Engineer: A tryptophan on a strand of our target, a gammaproteobacterial JetD domain-containing protein of the Wadjet anti-phage system, meets both a strand and a helix of an 81-residue minibinder.

The target is: MFGGGANTAWLQAEWLKDRRIGYWGDLDTWGLKFLADARLRQPHVEAVMMDRDTLIAHVERGVCEERPAELPDYGLTLAERSLFEELRSGRYGVGRLEQERLSQDYVEQRLAVWLHAIAAL

The starting binder is: QNEEEKESKESKKLEKERLKELKKIDPKVSLFVVGNTIVIFMYDSKNKPIILILEGKNIFEDPDVYLNYLKTLLRLAKASQ

Here is the predicted structure of the unmutated complex.
Amino acid sequence: MFGGGANTAWLQAEWLKDRRIGYWGDLDTWGLKFLADARLRQPHVEAVMMDRDTLIAHVERGVCEERPAELPDYGLTLAERSLFEELRSGRYGVGRLEQERLSQDYVEQRLAVWLHAIAAL
Amino acid sequence: QNEEEKESKESKKLEKERLKELKKIDPKVSLFVVGNTIVIFMYDSKNKPIILILEGKNIFEDPDVYLNYLKTLLRLAKASQ
């Protein structure tokens, strides 16, 4: 697949090791799978708005994910693995929260948090 | 001439239009679009280089929403300087 067939292949470049990299995908099992794939190439990739809080804040805007991905063996934190299983099992009644469904105010807050996050305060 | 060629033209158009608008906020920004993915290269509030990967199934269907997210990101980064 041109351009899309190895969306994380460009992440193999050595100079990326020193870059802070955020990943913001659709919040569903496939989005978390792709996050894990990105981390196979660059383990320091940070999830952005791909967490339980984001799902809960917008649950009424979620939809079904018809063909869920399989849980990846590596690349997800314990919290992200738990969220993957919750999405797959339908715990919240939805399996996919698309990025464009998030409120602008929520996105602004979370982007500000990501931009200003530091390892120590 | 098929769906792949049409998608490639749409990606390059989206890439150009996004970059033009974003450079109005920060001329140092760059990006590329591949498939349903926007990769933006920018600077954080401490002027350090960072990358955001934005991957969405509907990136072409709601182009103004995604552009607004990216403009917000750039404004936030510059406002903290």

Analyst: That is target Trp24. The binder's third strand pairs with target Arg20 through Asp26, the following loop reaches target Glu100, and its second helix lies along target Gln104 through His116. All structures and outcomes here are computed, not measured. Edited residues are the binder's, and their contact partners are the target's. Each step starts from the best design so far, and only improvements carry forward.

Engineer: Thr37 grazes Asn7, Pro49 touches Arg19, Leu54 touches Trp24, and Asn58 hydrogen-bonds to Glu98 and Glu100. Is the binder worse after Thr37Leu/Pro49Tyr/Leu54Asn/Asn58Phe?

Analyst: Yes, it is predicted to bind far worse. No reliable placement emerges. Phenylalanine cannot supply Asn58's side-chain hydrogen bonds, though any of the edits could contribute.

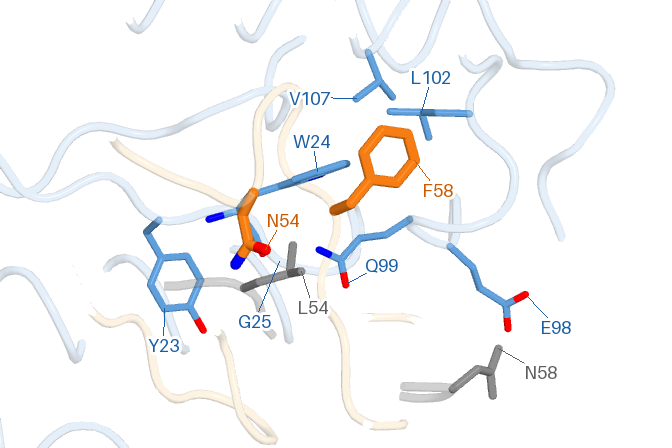
Leu54Asn/Asn58Phe near target Trp24 and Glu98, with old side chains gray, new ones orange and target residues blue. Each close-up shows one of several predicted models, with close polar atoms joined by dashes; the text counts only contacts that most of the models share.

Engineer: Asn58 bonds from the loop, while helical Leu76 touches Glu108, Leu111 and Ala112. Asn58Leu/Leu76Ile would impair recognition. True?

Analyst: True, predicted recognition is impaired. Ile76 trades Leu111 for Leu115. Leu58 touches Glu100 without bonding, and binder Gly56 and Tyr66 also lose hydrogen bonds, suggesting a weakened polar network.

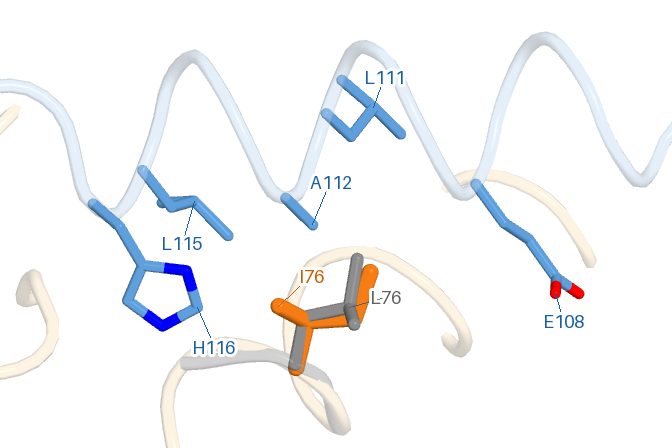
Leu76Ile beside target Glu108, Leu111, Ala112 and Leu115.

Engineer: Glu4 has no steady partner, and Asp62 sits against like-charged Glu100. Does Glu4Asp/Asp62Asn hold on more tightly?

Analyst: Seemingly not; its modelled grip stays similar. Asn62 replaces the repulsion with a hydrogen bond, apparently to little benefit.

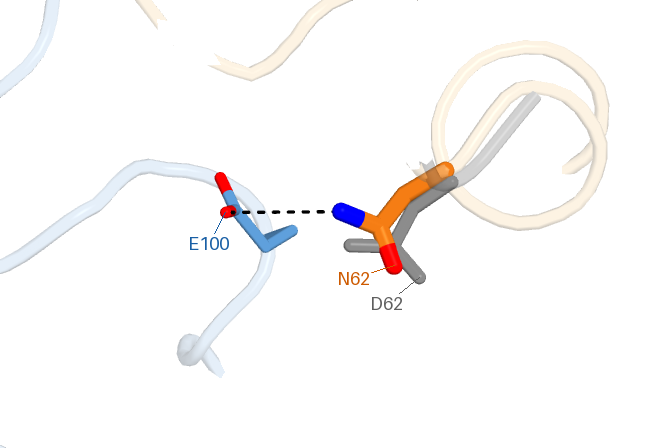
Asp62Asn beside target Glu100.

Engineer: Val34 grazes Asn7, Leu54 touches Trp24, and Glu55 touches Tyr23. Helical Tyr69 reaches Trp24, Gln104 and Val107, and bonds to the backbone of Gln99 and Leu102. What does Val34Glu/Leu54Met/Glu55Gln/Tyr69Leu do to complex formation?

Analyst: It is predicted to be unaffected. Met54 and Leu69 still touch Trp24, and Gln55 preserves strand pairing, so the tyrosine's hydrogen bonds look dispensable.

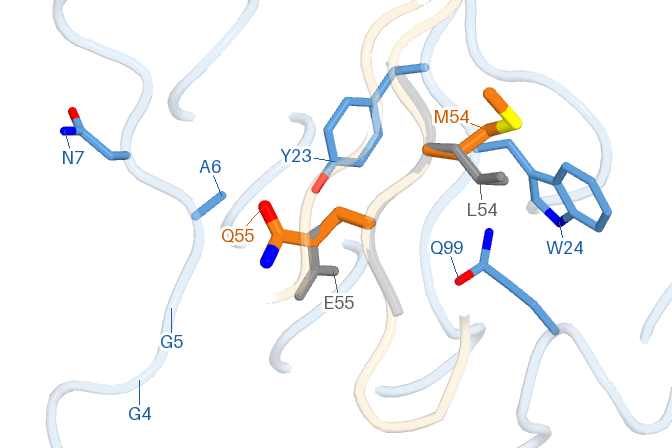
Leu54Met/Glu55Gln near target Tyr23 and Trp24.

Engineer: Pro49 meets Arg19, Asn58 meets Glu98 and Glu100, Tyr69 meets Trp24, and Ala77 meets Leu115. How does Pro49Glu/Asn58Gln/Tyr69Ile/Ala77Ser affect binding strength?

Analyst: Predicted strength decreases sharply. Without a dependable complex the cause is unclear, although the longer glutamine might misalign the loop's hydrogen bonds.

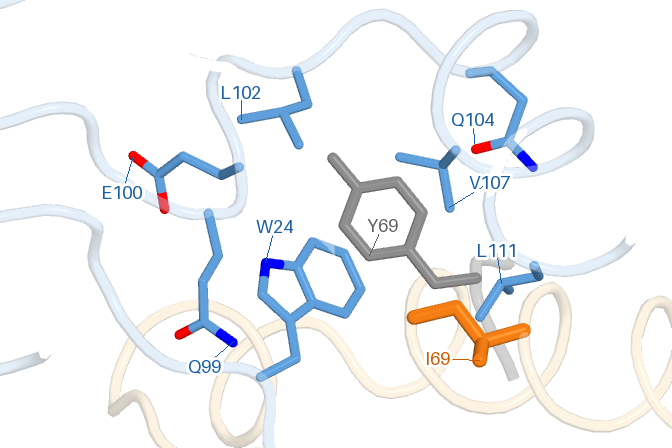
Tyr69Ile near target Trp24, Gln99 and Val107.

Engineer: Strand residue Ile53 nestles among Trp10, Leu11, Ile21 and Tyr23, and Leu76 leans on Leu111. How does Ile53Thr/Leu76Arg alter recognition?

Analyst: Predicted recognition worsens greatly, leaving no convincing bound arrangement. Polar threonine probably suits that hydrophobic pocket poorly, though arginine may share the blame.

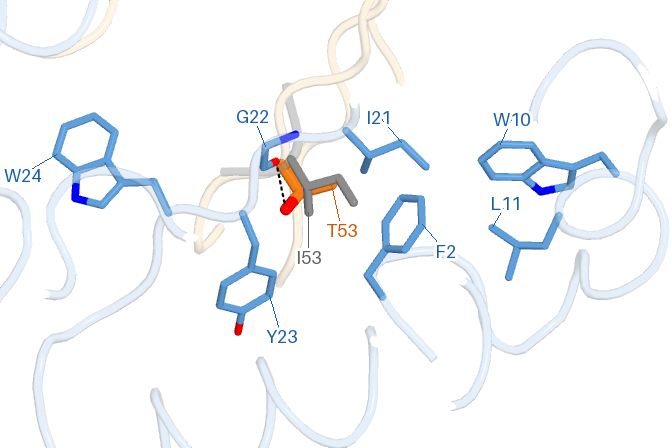
Ile53Thr among target Trp10, Leu11, Ile21 and Tyr23.

Engineer: Ile53 fills that pocket, Glu55 touches Tyr23, and Leu54 and Tyr69 share Trp24. Is the binder worse after Ile53Val/Leu54Gln/Glu55Gln/Tyr69Phe?

Analyst: No, it is expected to bind about the same. Val53 retains Trp10, Tyr23 and its backbone bonds, while Gln54 and Phe69 touch Trp24. A smaller nonpolar side chain seems adequate in the pocket.

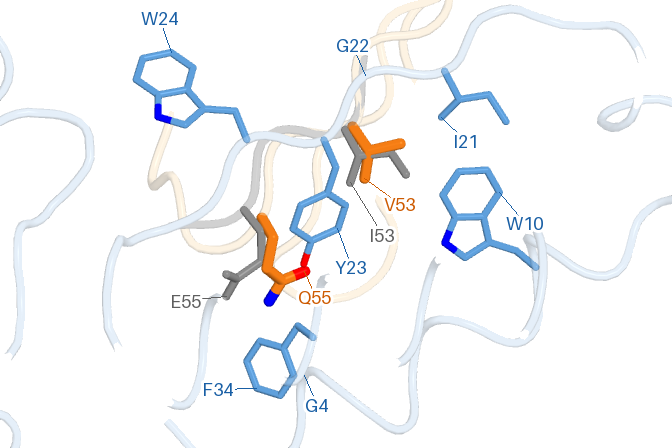
Ile53Val/Glu55Gln near target Trp10, Tyr23 and Phe34.

Engineer: Phe32 contacts Trp10, Ile50 contacts Arg20 and Trp114, Tyr69 contacts Trp24, and Leu73 contacts Leu111 and Leu115. Phe32Val/Ile50Glu/Tyr69Phe/Leu73Met would impair recognition. True?

Analyst: True, and severely in the prediction, which finds no trustworthy placement. Phe69 is tolerated in the previous step, so suspicion falls on the others, perhaps the charge introduced beside Trp114.

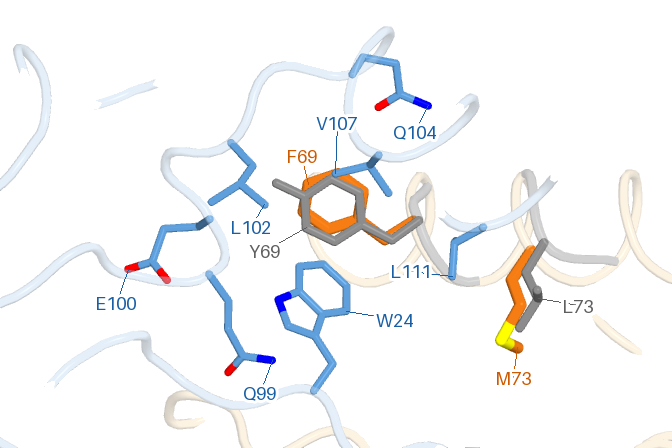
Tyr69Phe/Leu73Met near target Trp24, Val107 and Leu111.

Engineer: Strand residue Ile51 rests against Trp15, Arg19 and Ile21, and Gly56's backbone bonds to Gln99. Does Ile51Phe/Gly56Asn hold on more tightly?

Analyst: Seemingly not; its modelled grip loosens greatly. Phe51 keeps its partners and adds Leu16, but Asn56 disengages, and binder Glu55 and Lys57 lose their backbone bonds to Asp26. The loop may need glycine's flexibility.

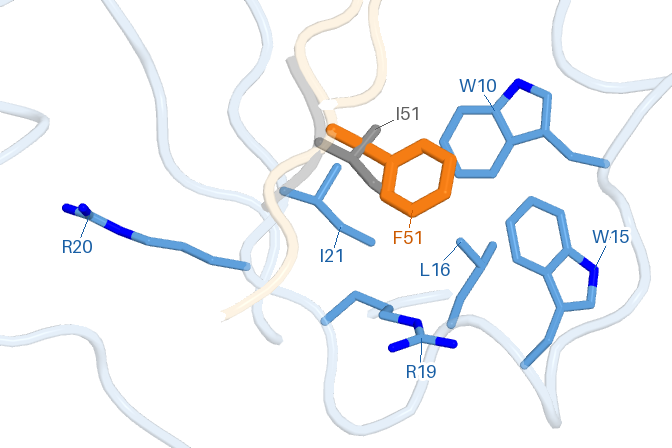
Ile51Phe among target Trp15, Leu16, Arg19 and Ile21.

Engineer: Glu4 lacks a partner, while Lys57 bonds through its backbone to Asp26 and lies near like-charged Arg96. What does Glu4Asp/Lys57Arg do to complex formation?

Analyst: The prediction leaves it unaffected. Arg57 gains a salt bridge to Asp28, possibly offset by new repulsion between binder Glu55 and target Asp26.

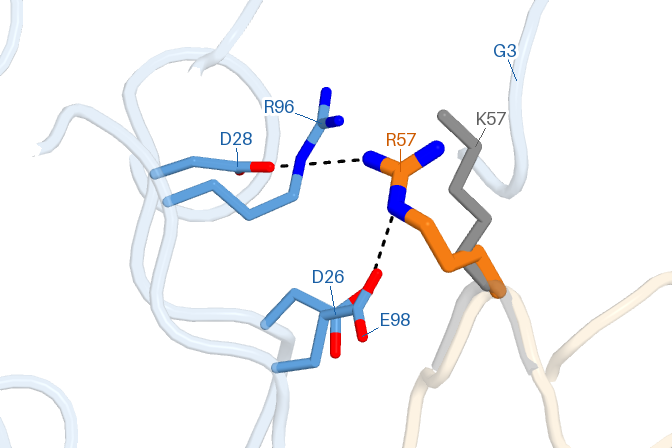
Lys57Arg near target Asp26, Asp28 and Arg96.

Engineer: Leu54 lies against Trp24, and Glu55 against Tyr23. What is the impact of Leu54Met/Glu55His on binding strength?

Analyst: Computed strength is unaffected. Met54 keeps Trp24, and His55 touches Phe34 instead of Tyr23. Its backbone pairing survives, which may matter more than the side chain.

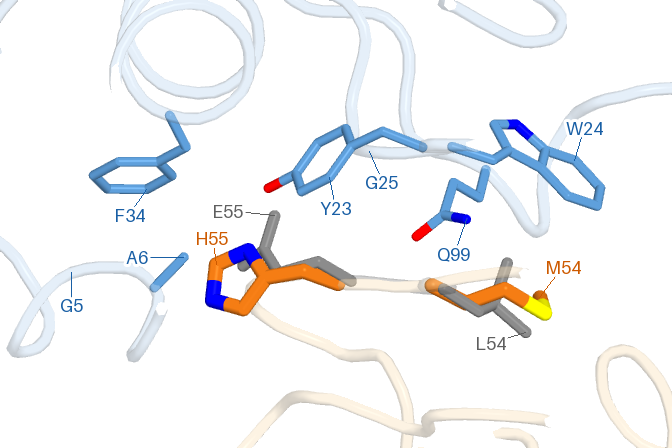
Leu54Met/Glu55His near target Tyr23, Trp24 and Phe34.

Engineer: Ile50 touches Arg20 and Trp114, Leu52 touches Gly22 and Trp114, Asp62 faces Glu100, and Tyr69 reaches from Trp24 to Val107. How does Ile50Thr/Leu52Phe/Asp62Glu/Tyr69Asn alter recognition?

Analyst: Predicted recognition improves, making this the best design so far, and all four edits carry forward. Phe52 adds target Trp24, Val48 and Leu111. Thr50 keeps its partners, Glu62 touches Glu100 without the close charge clash, and Asn69 retains only Trp24. The ring plausibly fills the hydrophobic space between the target's strand and helix better, but no edit is isolated.

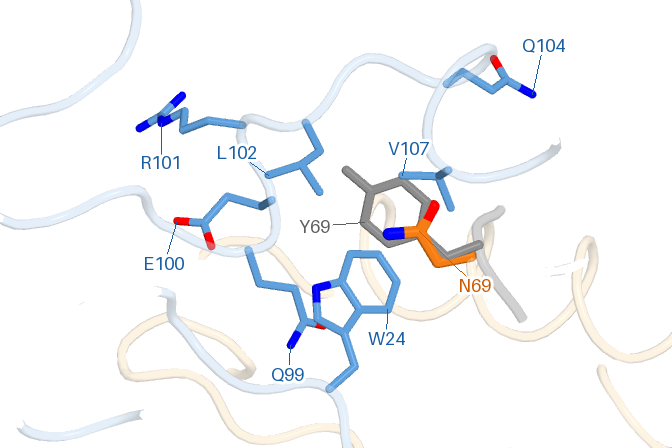
Tyr69Asn near target Trp24, Gln99 and Gln104.

Engineer: Thr50 touches Arg20 and Trp114, Phe52 and Ile53 occupy their hydrophobic pockets, and Thr72 meets Glu108. Is the binder worse after Thr50Arg/Phe52Ala/Ile53Val/Thr72Asp?

Analyst: Yes, predicted binding is far worse, with no credible complex. Alanine probably leaves a cavity, while Arg50 and Asp72 would each face a like charge.

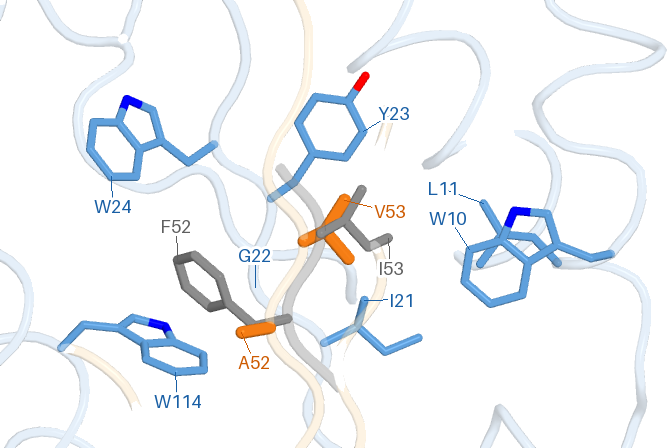
Phe52Ala/Ile53Val near target Trp10, Trp24 and Trp114.

Engineer: Ser45 skims Leu115 and His116, Glu62 touches Glu100, and Leu73 and Leu76 both cover Leu111 and Leu115. Ser45Gln/Glu62Lys/Leu73Ile/Leu76Lys would impair recognition. True?

Analyst: Not true; predicted recognition stays steady. Lys62 and Lys76 form salt bridges with Glu100 and Glu108 respectively, and Gln45 bonds to Leu115's backbone. Positions 73 and 76 lose Leu115, however, perhaps cancelling the gains.

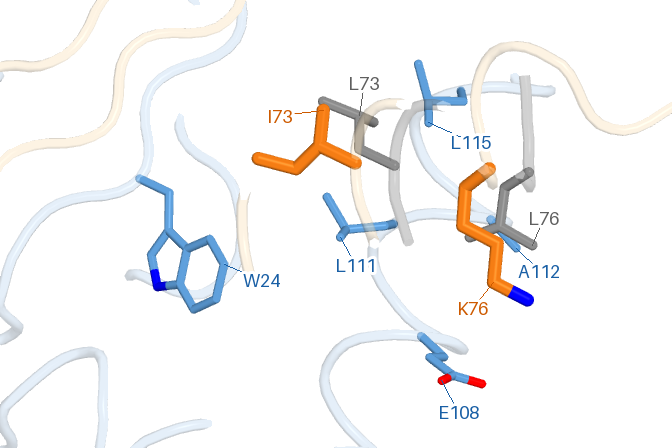
Leu73Ile/Leu76Lys beside target Glu108, Leu111 and Leu115.

Engineer: Pro49 rests on Arg19, and Lys57 touches Arg96 while its backbone bonds to Asp26. Does Pro49Ala/Lys57Arg hold on more tightly?

Analyst: Seemingly yes, by prediction, so both edits join the best design so far. Arg57 forms salt bridges with Asp26 and Asp28. Ala49 only brushes Arg19, which binder Lys48 now contacts. The bridges probably help, but Lys57Arg brings no gain alongside Glu4Asp earlier, so Ala49 or the intervening edits may matter too.

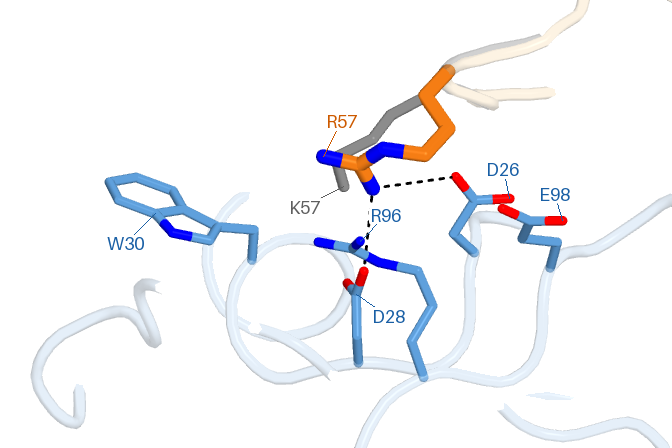
Lys57Arg near target Asp26, Asp28, Trp30 and Arg96.

Engineer: Ser8 has no steady partner, Phe32 and Val39 touch Trp10, and Tyr66 rests on Gln99 and bonds to Glu100. What does Ser8Ala/Phe32Ile/Val39Ile/Tyr66Ala do to complex formation?

Analyst: It is predicted to be disfavoured. Ile39 keeps Trp10, but Ile32 and Ala66 lose contact, and binder Asn58 loses its bond to Glu100. Removing the aromatic rings likely costs useful packing.

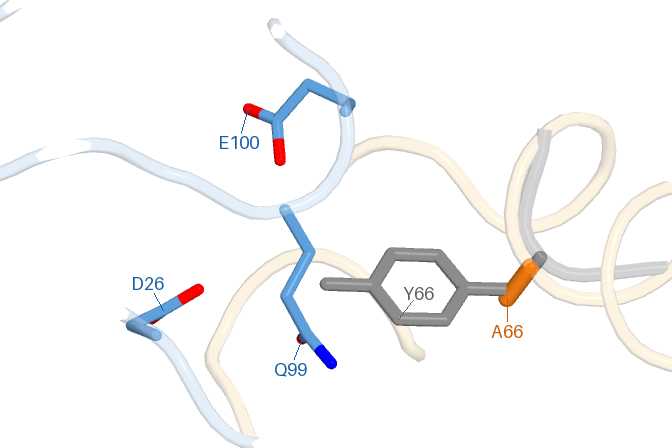
Tyr66Ala near target Asp26, Gln99 and Glu100.

Engineer: Lys48 touches Arg19, Thr50 touches Trp114, Arg57 bridges Asp26 and Asp28, and Asn69 touches Trp24. How does Lys48Glu/Thr50Ile/Arg57Lys/Asn69Arg affect binding strength?

Analyst: Computed strength decreases. Glu48 disengages, Ile50 makes only glancing contact, and Lys57 lacks the salt bridges. Arg69's new hydrogen bonds to Gln104 and nearby target backbone apparently cannot compensate.

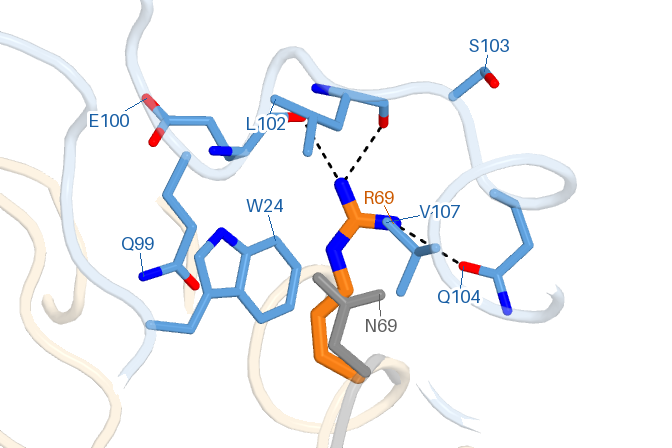
Asn69Arg near target Trp24, Glu100, Leu102 and Gln104.

Engineer: Ser8 lacks a partner, Arg57 and Asn58 engage the target's acidic residues, and Leu76 covers Leu111, Ala112 and Leu115. How does Ser8Gly/Arg57Lys/Asn58Lys/Leu76Phe alter recognition?

Analyst: Predicted recognition worsens greatly. The binder sits differently, with no edited residue in steady contact. Lost loop bonds or crowding by Phe76 could be responsible.

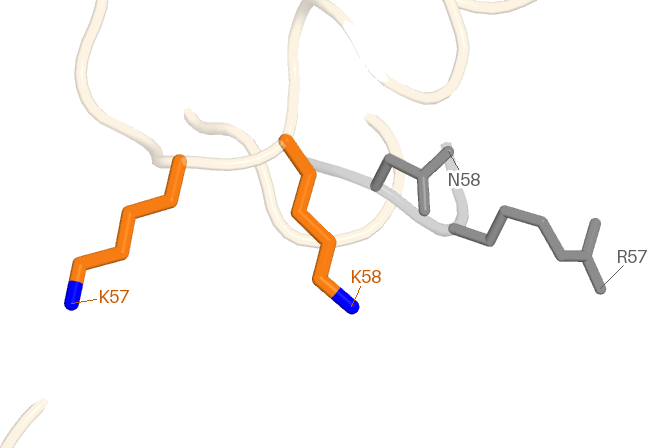
Close-up of the binder's Arg57Lys/Asn58Lys edits.

Engineer: Glu55 touches Tyr23 and Phe34 while pairing with the target strand, and Arg57 bridges Asp26 and Asp28. Is the binder worse after Glu55Ile/Arg57Tyr?

Analyst: Yes, it is predicted to bind far worse. It shifts, putting Ile55 against Trp15 and Tyr57 against Ile118. Exchanging charged residues for more hydrophobic ones may remove what keeps the strand in register.

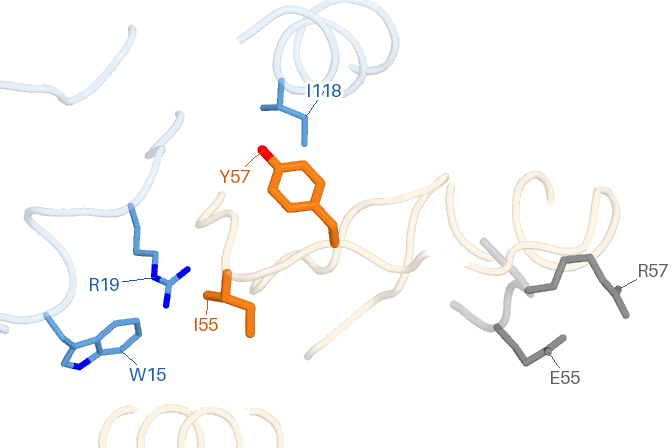
Glu55Ile/Arg57Tyr with target Trp15, Arg19 and Ile118.

Engineer: Which design is best overall?

Analyst: The one carrying Pro49Ala/Ile50Thr/Leu52Phe/Lys57Arg/Asp62Glu/Tyr69Asn. It is predicted to bind better than the start, with a confidently modelled interface.

Its sequence is: QNEEEKESKESKKLEKERLKELKKIDPKVSLFVVGNTIVIFMYDSKNKATIFILEGRNIFEEPDVYLNNLKTLLRLAKASQ

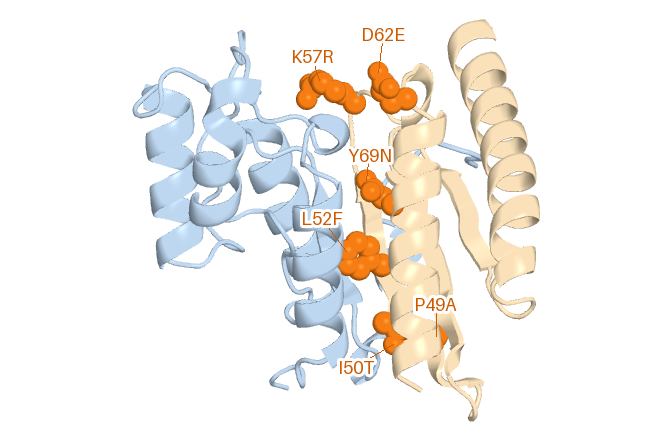
The final complex, with the target pale blue, the binder pale orange and side chains that differ from the start as orange spheres.

Engineer: What does this target want from a binder?

Analyst: The predictions favour a strand that pairs with target Arg20 through Asp26 and carries hydrophobic side chains on both faces: binder Ile51 and Ile53 toward target Trp10 and Ile21, and aromatic Phe52 toward target Trp24 and Trp114. In the binder's loop, they favour flexible Gly56, Arg57 beside target Asp26 and Asp28, and Asn58 bonding to target Glu98 and Glu100. Binder Phe32 and Tyr66 add aromatic packing, while its Leu73 and Leu76 cover target Leu111 and Leu115.

Binder positions 54, 62 and 69 accept varied side chains, and 55 accepts glutamine or histidine. Because the edits come in groups, the cautions are inferences: avoid shrinking 52 or 66, making 53 polar, charging 50, or replacing Gly56 or Asn58. New salt bridges and hydrogen bonds seem to offer little when existing packing is lost alongside them.